Reshaping an antibody interface on an Lrp/AsnC family regulator

The antibody Fv studied here covers a mixed surface of helices, strands and loops on an Lrp/AsnC family transcriptional regulator from Sinirhodobacter. Acidic side chains lie there alongside aromatic and aliphatic ones. Every structure and outcome below is computed, and none is measured.

Target sequence: MRCVFVQFRCQPGKTYEVADAIYEREVVSELYSTSGDFDLIAKVYVPDEADVGHFLNETLFDIPGIARTLTTMTFRAF

Starting antibody: VH: EVQLVESGGGLVQPGGSLRLSCAASGFTYEIFSMSWVRQAPGKGLEWVATINDNRGRTYYLDSVKGRFTISRDSSKNTLYLQMNSLRAEDTAVYYCAPSLWYAIYYWGQGTLVTVSS VL: DIQMTQSPSSLSASVGDRVTITCKASQNIRAYVAWYQQKPGKAPKTLIYLASYLHTGVPSRFSGSGSGTDFTLTISSLQPEDFATYFCLQGYDYPRTFGQGTKVEIK

Modelled complex:
Amino acid sequence: MRCVFVQFRCQPGKTYEVADAIYEREVVSELYSTSGDFDLIAKVYVPDEADVGHFLNETLFDIPGIARTLTTMTFRAF
Amino acid sequence: EVQLVESGGGLVQPGGSLRLSCAASGFTYEIFSMSWVRQAPGKGLEWVATINDNRGRTYYLDSVKGRFTISRDSSKNTLYLQMNSLRAEDTAVYYCAPSLWYAIYYWGQGTLVTVSS
Amino acid sequence: DIQMTQSPSSLSASVGDRVTITCKASQNIRAYVAWYQQKPGKAPKTLIYLASYLHTGVPSRFSGSGSGTDFTLTISSLQPEDFATYFCLQGYDYPRTFGQGTKVEIK
Repeated sequence: MRCVFVQFRCQPGKTYEVADAIYEREVVSELYSTSGDFDLIAKVYVPDEADVGHFLNETLFDIPGIARTLTTMTFRAF
Repeated sequence: EVQLVESGGGLVQPGGSLRLSCAASGFTYEIFSMSWVRQAPGKGLEWVATINDNRGRTYYLDSVKGRFTISRDSSKNTLYLQMNSLRAEDTAVYYCAPSLWYAIYYWGQGTLVTVSS
Repeated sequence: DIQMTQSPSSLSASVGDRVTITCKASQNIRAYVAWYQQKPGKAPKTLIYLASYLHTGVPSRFSGSGSGTDFTLTISSLQPEDFATYFCLQGYDYPRTFGQGTKVEIK
């Protein structure tokens, strides 16, 4: 499996609803609230055979209340 | 090698209590939500409960809600099911069932709970 | 609750046959279906997750397809070790629900 990080900007007042929905999707190992331009950051495990963009669109990005996202691909753990 | 070893099953009278345990090894425990799935003799599979790792959110089958408590100890890679006020319909093999990607991903070998007068 | 209606409930087949088992969900569950194999007296085994992804070590003769409400497990050429009961599971919503099972027997 591959690890990616996804940041979420949520619509005003929707952050807790979006966080709850993310947990129900069972694709996220860690989820944190953040300061700055985004409201949440998630550590997501993706199957090795999956297209990352398609996987995230199918499993996470349909959640109501998400305004925008930023996905950070990882290549090597240190 | 993934290993899931359930224990704590046995024979108990209606109204009694049991505590099931599942010792897990061979995979990254914190990635998975942890579930219990049961199977009554000669019957299909029935999801019982799930505990989500991050914040300890729990979900229960309606018929066990208020009687069963799912918990986990991540320092010991162990899943628990506290079963109180047991009824005859709770008789089943109980499987430890790590969940990922909207699925039960691994299965334990099961522990039998028999609730009988 | 989401109902998973599995069909057929049983079937008889010969080694080498193509076997198709279906699950129908009572509402749109996207691709959030998994398939399991269970032999008598044994724990289930995971075959397929997210409708179409093979679990590690599952033979390529197993495949899954579907999205929305209609899902299919296919065994392209049945082998002696494939005689078992098969279950689908929806992971879209709580409570998680299984189909009733399909028993695949030797003809």

Numbering runs sequentially along each chain, and residues without a heavy-chain or light-chain label belong to the target. Each design is made from the reference, the best design so far, and compared with it.

Problem 1. Heavy-chain I31 rests against Y45, and light-chain Y53 against E49 and A50. Does heavy-chain I31V + light-chain Y53D favour binding or disfavour it?

Solution. It is predicted to disfavour it, so the start remains the reference. Valine still reaches Y45, but aspartate finds no steady partner. Replacing a ring with a negative charge near E49 is the likelier cause, though neither swap is tested alone.

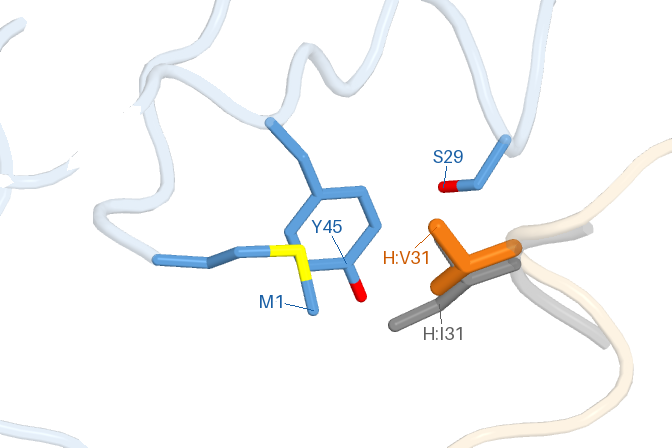
Heavy-chain I31V, with the old side chain gray, the new one orange, and target M1, S29 and Y45 blue. Here and below, any dashes link polar atoms that lie close in one sampled model; a bond that most other predictions lack is treated as absent in the text.

Problem 2. Light-chain R30 forms salt bridges with E58 and D62. Does light-chain R30N improve binding over the reference?

Solution. No, predicted binding is on a par, and the reference stays. Asparagine hydrogen-bonds to D62, which suggests a neutral polar group suffices here.

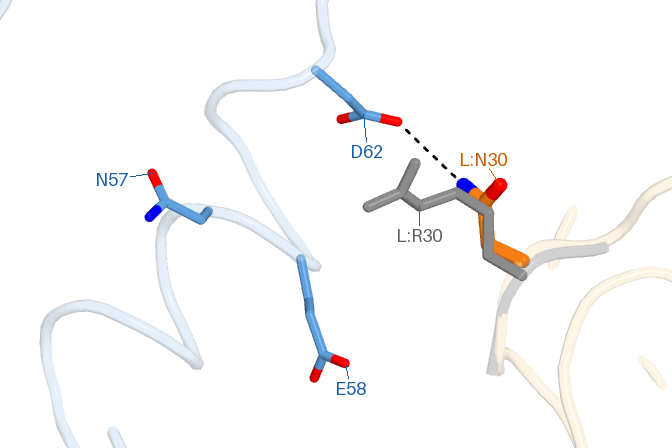
Light-chain R30N beside N57, E58 and D62.

Problem 3. Light-chain Y32 touches T59 and hydrogen-bonds to the E58 backbone, while light-chain R96 pairs with E26. What is the net effect of light-chain Y32K + R96H?

Solution. No net effect is predicted, and neither swap is kept. Lysine forms a salt bridge with D62 but sits near the positive R25, and histidine only grazes E26. Gains and losses may cancel.

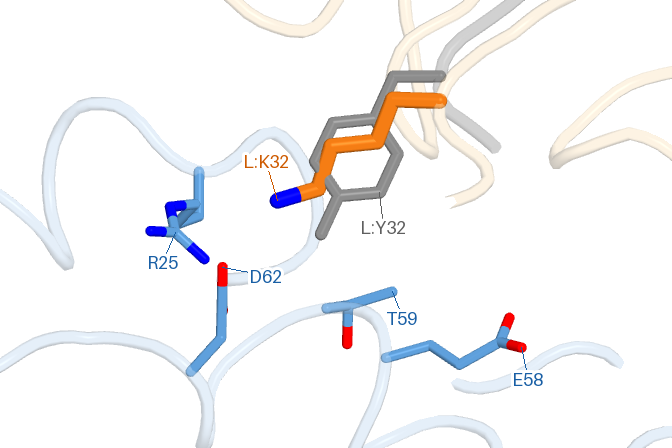
Light-chain Y32K with R25, E58, T59 and D62.

Problem 4. Heavy-chain D53 has no steady contact, and heavy-chain Y59 just brushes E24. Is heavy-chain D53N + Y59H a stronger or weaker binder than the reference?

Solution. Stronger, by prediction, and it becomes the reference. Asparagine hydrogen-bonds to the V28 backbone and histidine to E24. Either bond could help, as could removing a negative charge facing an acidic target.

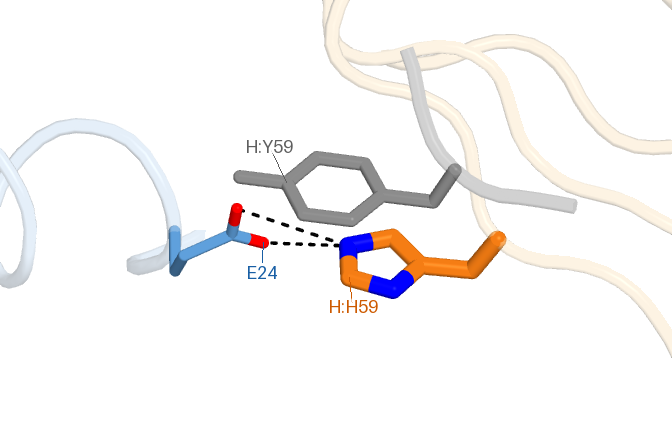
Heavy-chain Y59H beside E24.

Problem 5. Heavy-chain R57 forms salt bridges with D20 and E24. True or false: heavy-chain R57L would impair recognition?

Solution. True, modelled recognition suffers, so arginine stays. Leucine leans on Y23, which apparently cannot make up for the lost charge pairing. Light-chain R30 also comes close to the like-charged R25.

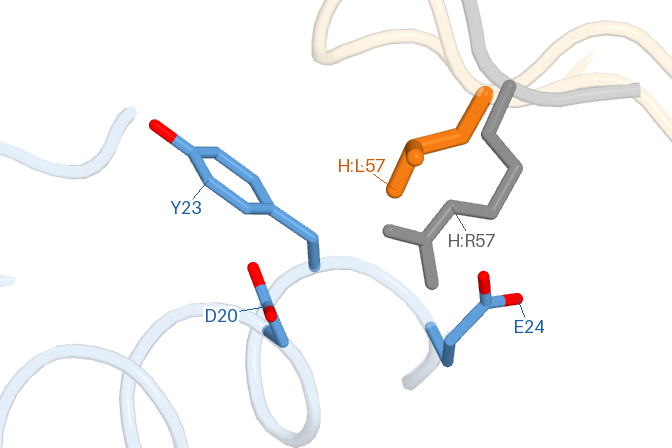
Heavy-chain R57L with D20, Y23 and E24.

Problem 6. Light-chain Y32 still contacts T59 and the E58 backbone. Does light-chain Y32R favour binding or disfavour it?

Solution. It favours predicted binding and joins the reference. Arginine keeps the backbone hydrogen bond, which lysine lacks in design 3, and adds a salt bridge to D62. Together these probably outweigh the nearness of R25.

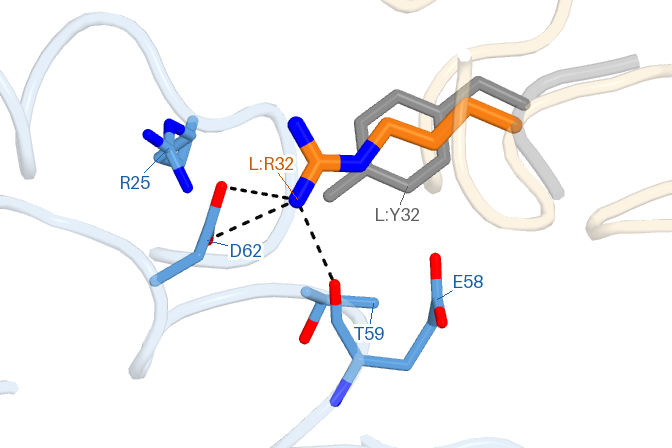
Light-chain Y32R with R25, E58, T59 and D62.

Problem 7. Heavy-chain W101, in CDR-H3, nestles among M1, V27, Y45, V46, P47 and F55, while light-chain R32 pairs with D62. Does heavy-chain W101Y + light-chain R32Y improve binding?

Solution. No, computed binding declines, and both swaps are dropped. Heavy-chain Y101 keeps the hydrogen bonds to the E26 and Y45 backbones but loses M1 and V46. The light-chain swap gives up D62 and undoes the previous gain, so the smaller ring's own cost is uncertain.

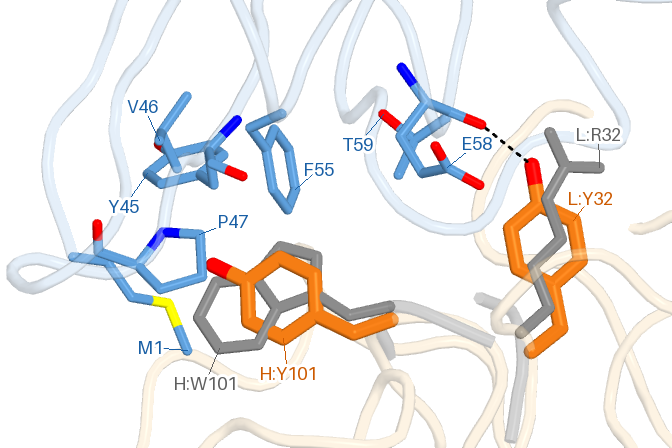
Heavy-chain W101Y + light-chain R32Y with M1, Y45, V46, P47, F55, E58 and T59.

Problem 8. Heavy-chain S99 grazes E26, the salt-bridge partner of light-chain R96. What is the net effect of heavy-chain S99G + light-chain R96K?

Solution. A large loss in predicted binding, so the reference stands. Neither new residue holds a contact, and heavy-chain N52 loses its bond to the Y23 backbone as nearby contacts rearrange. Design 3 also gives up the salt bridge, without net harm, so a CDR-H3 loosened by glycine may share the blame.

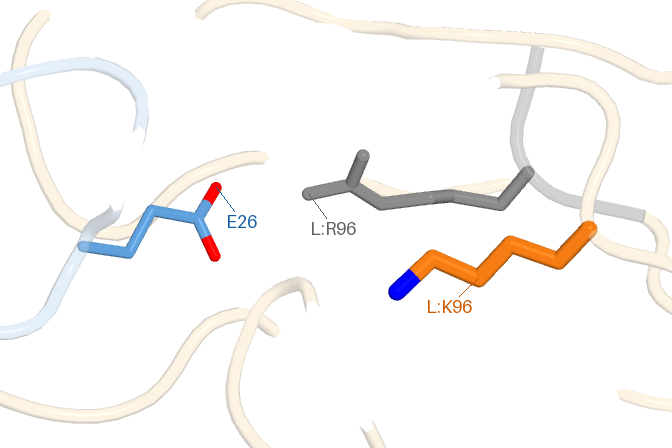
Light-chain R96K beside E26.

Problem 9. Heavy-chain Y102 lies against R25, E26, V27 and T59, and light-chain L50 against F55 and T59. Is heavy-chain Y102Q + light-chain L50H a stronger or weaker binder?

Solution. Neither, by prediction, and the reference is unchanged. Glutamine retains R25 and a backbone hydrogen bond to E26, while histidine meets F55 and E58. Both sites seem to tolerate polar side chains.

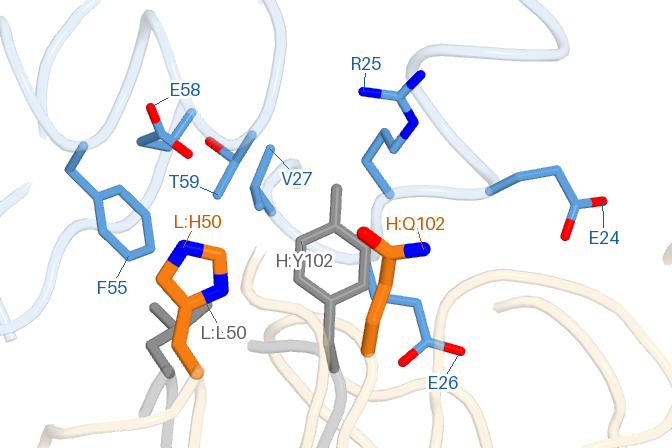
Heavy-chain Y102Q + light-chain L50H with E24 to V27, F55, E58 and T59.

Problem 10. Heavy-chain N54 touches Y23 and bonds to it through its own backbone, while light-chain Y94 skims E24 and E26. True or false: heavy-chain N54S + light-chain Y94H would impair recognition?

Solution. False, modelled recognition stays steady, and the swaps are set aside. Serine still touches Y23 and histidine skims E24, so the lost bond appears to matter little.

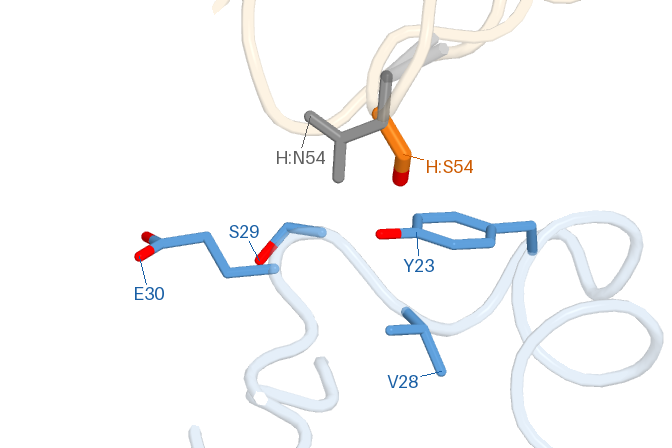
Heavy-chain N54S with Y23, V28, S29 and E30.

Problem 11. Heavy-chain S33, in CDR-H1, hardly reaches E26. Does heavy-chain S33V favour binding or disfavour it?

Solution. Neither, the prediction suggests, so serine stays. Valine settles against E26, but a nonpolar contact probably offers a charged residue little.

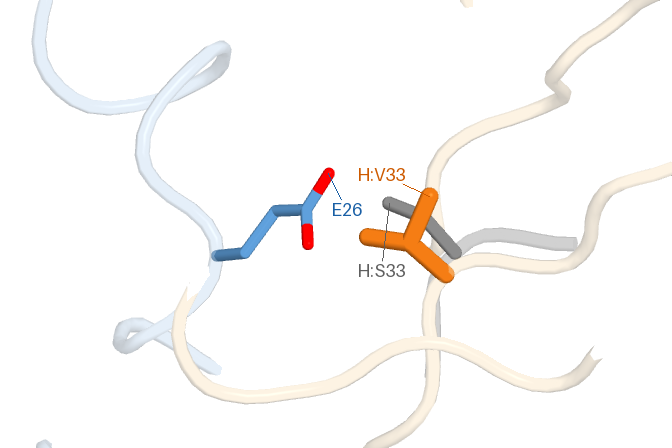
Heavy-chain S33V beside E26.

Problem 12. Heavy-chain S33 and L100 both brush E26, and the leucine also brushes M1. Does heavy-chain S33Q + L100R improve binding?

Solution. No, predicted binding declines, and the reference holds. Glutamine presses on E26, and arginine touches V27 and hydrogen-bonds to its backbone. These added contacts do not explain the loss.

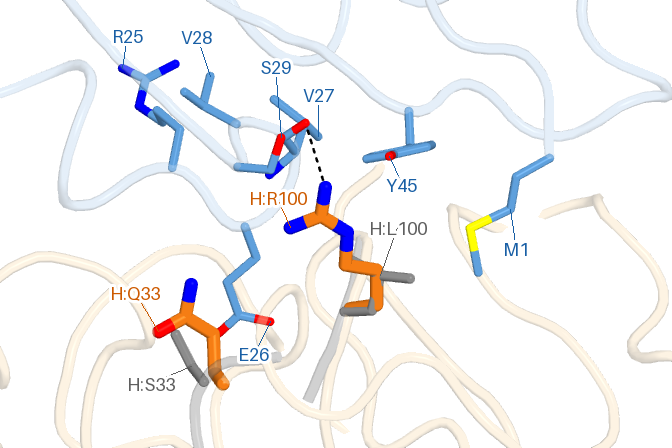
Heavy-chain S33Q + L100R with M1, R25 to S29 and Y45.

Problem 13. Heavy-chain G56 makes slight contact with Y23, as light-chain Y94 does with E24 and E26. What is the net effect of heavy-chain G56A + light-chain Y94V?

Solution. None is predicted, and neither swap is carried forward. The new residues have no lasting contacts, but there is probably little to lose here.

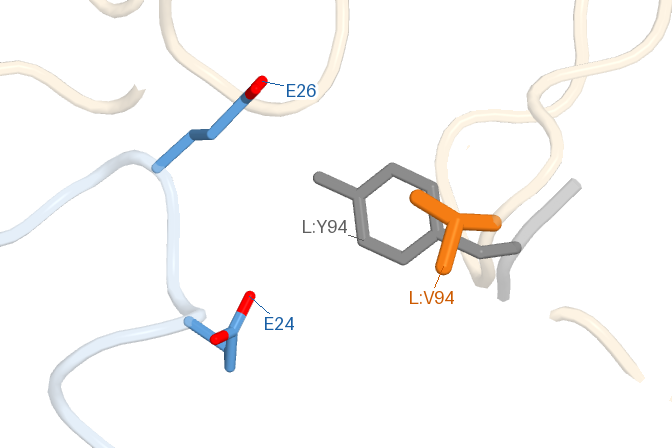
Light-chain Y94V with E24 and E26.

Problem 14. Heavy-chain N54 contacts Y23, while heavy-chain Y102 lies along R25 to V27 and hydrogen-bonds to the T59 backbone. Is heavy-chain N54L + Y102F a stronger or weaker binder?

Solution. Stronger, as computed, and it becomes the reference. Leucine spans Y23, V28 and S29. Phenylalanine loses the T59 hydrogen bond but still rests on R25 and T59, and light-chain R32 gains a salt bridge to E58. Leucine's broader packing is a plausible cause, though the swaps are not separated.

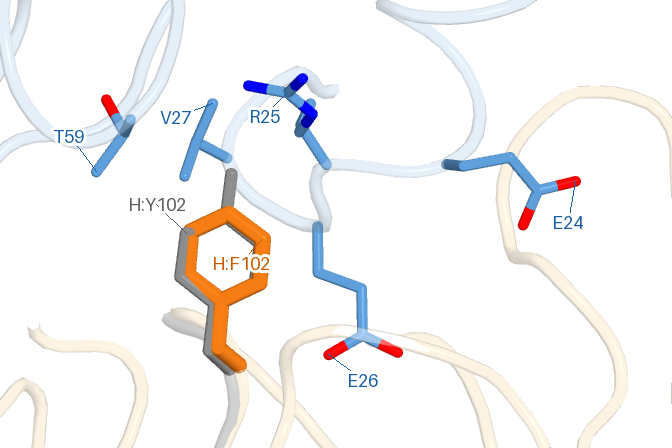
Heavy-chain Y102F with E24 to V27 and T59.

Problem 15. Heavy-chain N52 hydrogen-bonds to the Y23 backbone, and heavy-chain S99 grazes E26. True or false: heavy-chain N52E + S99E would impair recognition?

Solution. True, predicted recognition is impaired, and both swaps are discarded. Heavy-chain E52 has no steady partner, heavy-chain E99 sits near E26, and the bond to the V28 backbone disappears. Repulsion and lost hydrogen bonds probably both contribute.

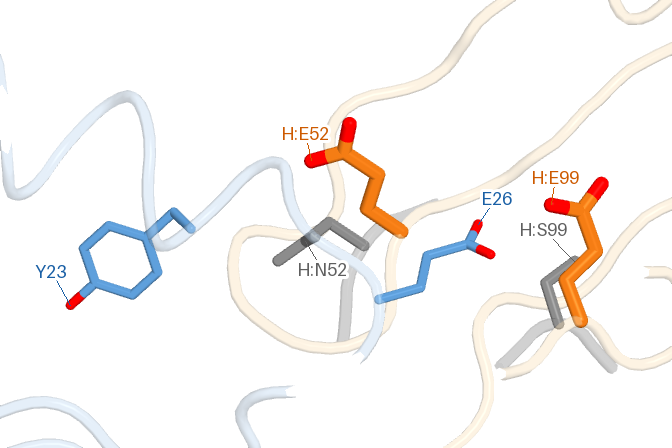
Heavy-chain N52E + S99E with Y23 and E26.

Problem 16. Heavy-chain L54 covers Y23, V28 and S29, and light-chain Y53 covers P47, E49 and A50. Does heavy-chain L54V + light-chain Y53F favour binding or disfavour it?

Solution. Neither, it seems from the prediction, and the reference stays. Valine keeps leucine's partners and phenylalanine keeps E49 and A50, suggesting that nonpolar packing is enough at both sites.

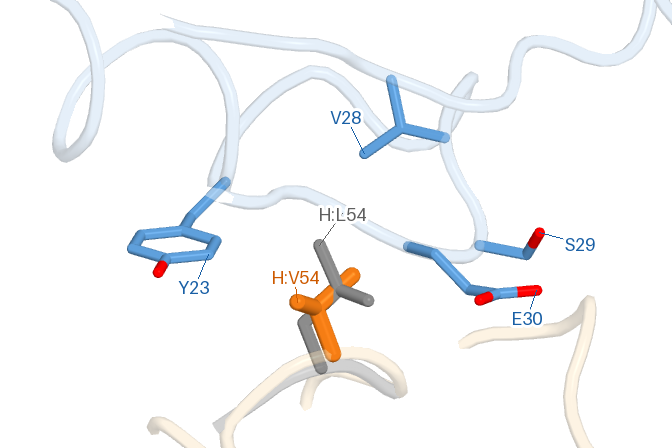
Heavy-chain L54V with Y23, V28, S29 and E30.

The best overall is design 14, carrying heavy-chain D53N + N54L + Y59H + Y102F and light-chain Y32R. It is predicted to bind far better than the start, and its interface is modelled with confidence.

Final antibody: VH: EVQLVESGGGLVQPGGSLRLSCAASGFTYEIFSMSWVRQAPGKGLEWVATINNLRGRTHYLDSVKGRFTISRDSSKNTLYLQMNSLRAEDTAVYYCAPSLWFAIYYWGQGTLVTVSS VL: DIQMTQSPSSLSASVGDRVTITCKASQNIRARVAWYQQKPGKAPKTLIYLASYLHTGVPSRFSGSGSGTDFTLTISSLQPEDFATYFCLQGYDYPRTFGQGTKVEIK

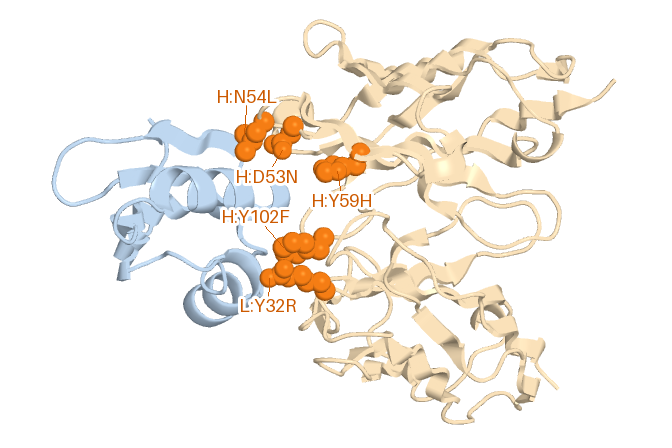
The final complex, with the target pale blue, the antibody pale orange, and side chains that differ from the start as orange spheres.

The predictions favour a large aromatic residue, heavy-chain W101, on the patch around V27, Y45, P47 and F55. They also favour arginines facing the acidic residues: heavy-chain R57 at D20 and E24, and light-chain R32 at E58 and D62, each supported by a single swap. Light-chain R96 at E26 looks worth keeping, on less direct evidence, whereas light-chain position 30 can do without its charge.

In CDR-H2, paired swaps point to hydrogen-bonding side chains at heavy-chain positions 52, 53 and 59, and an aliphatic one at 54. Heavy-chain position 102 and light-chain position 94 appear more forgiving. The predictions disfavour designs that put acids near E26 or E49, glycine at heavy-chain position 99, or arginine at heavy-chain position 100, although each is seen only alongside another swap.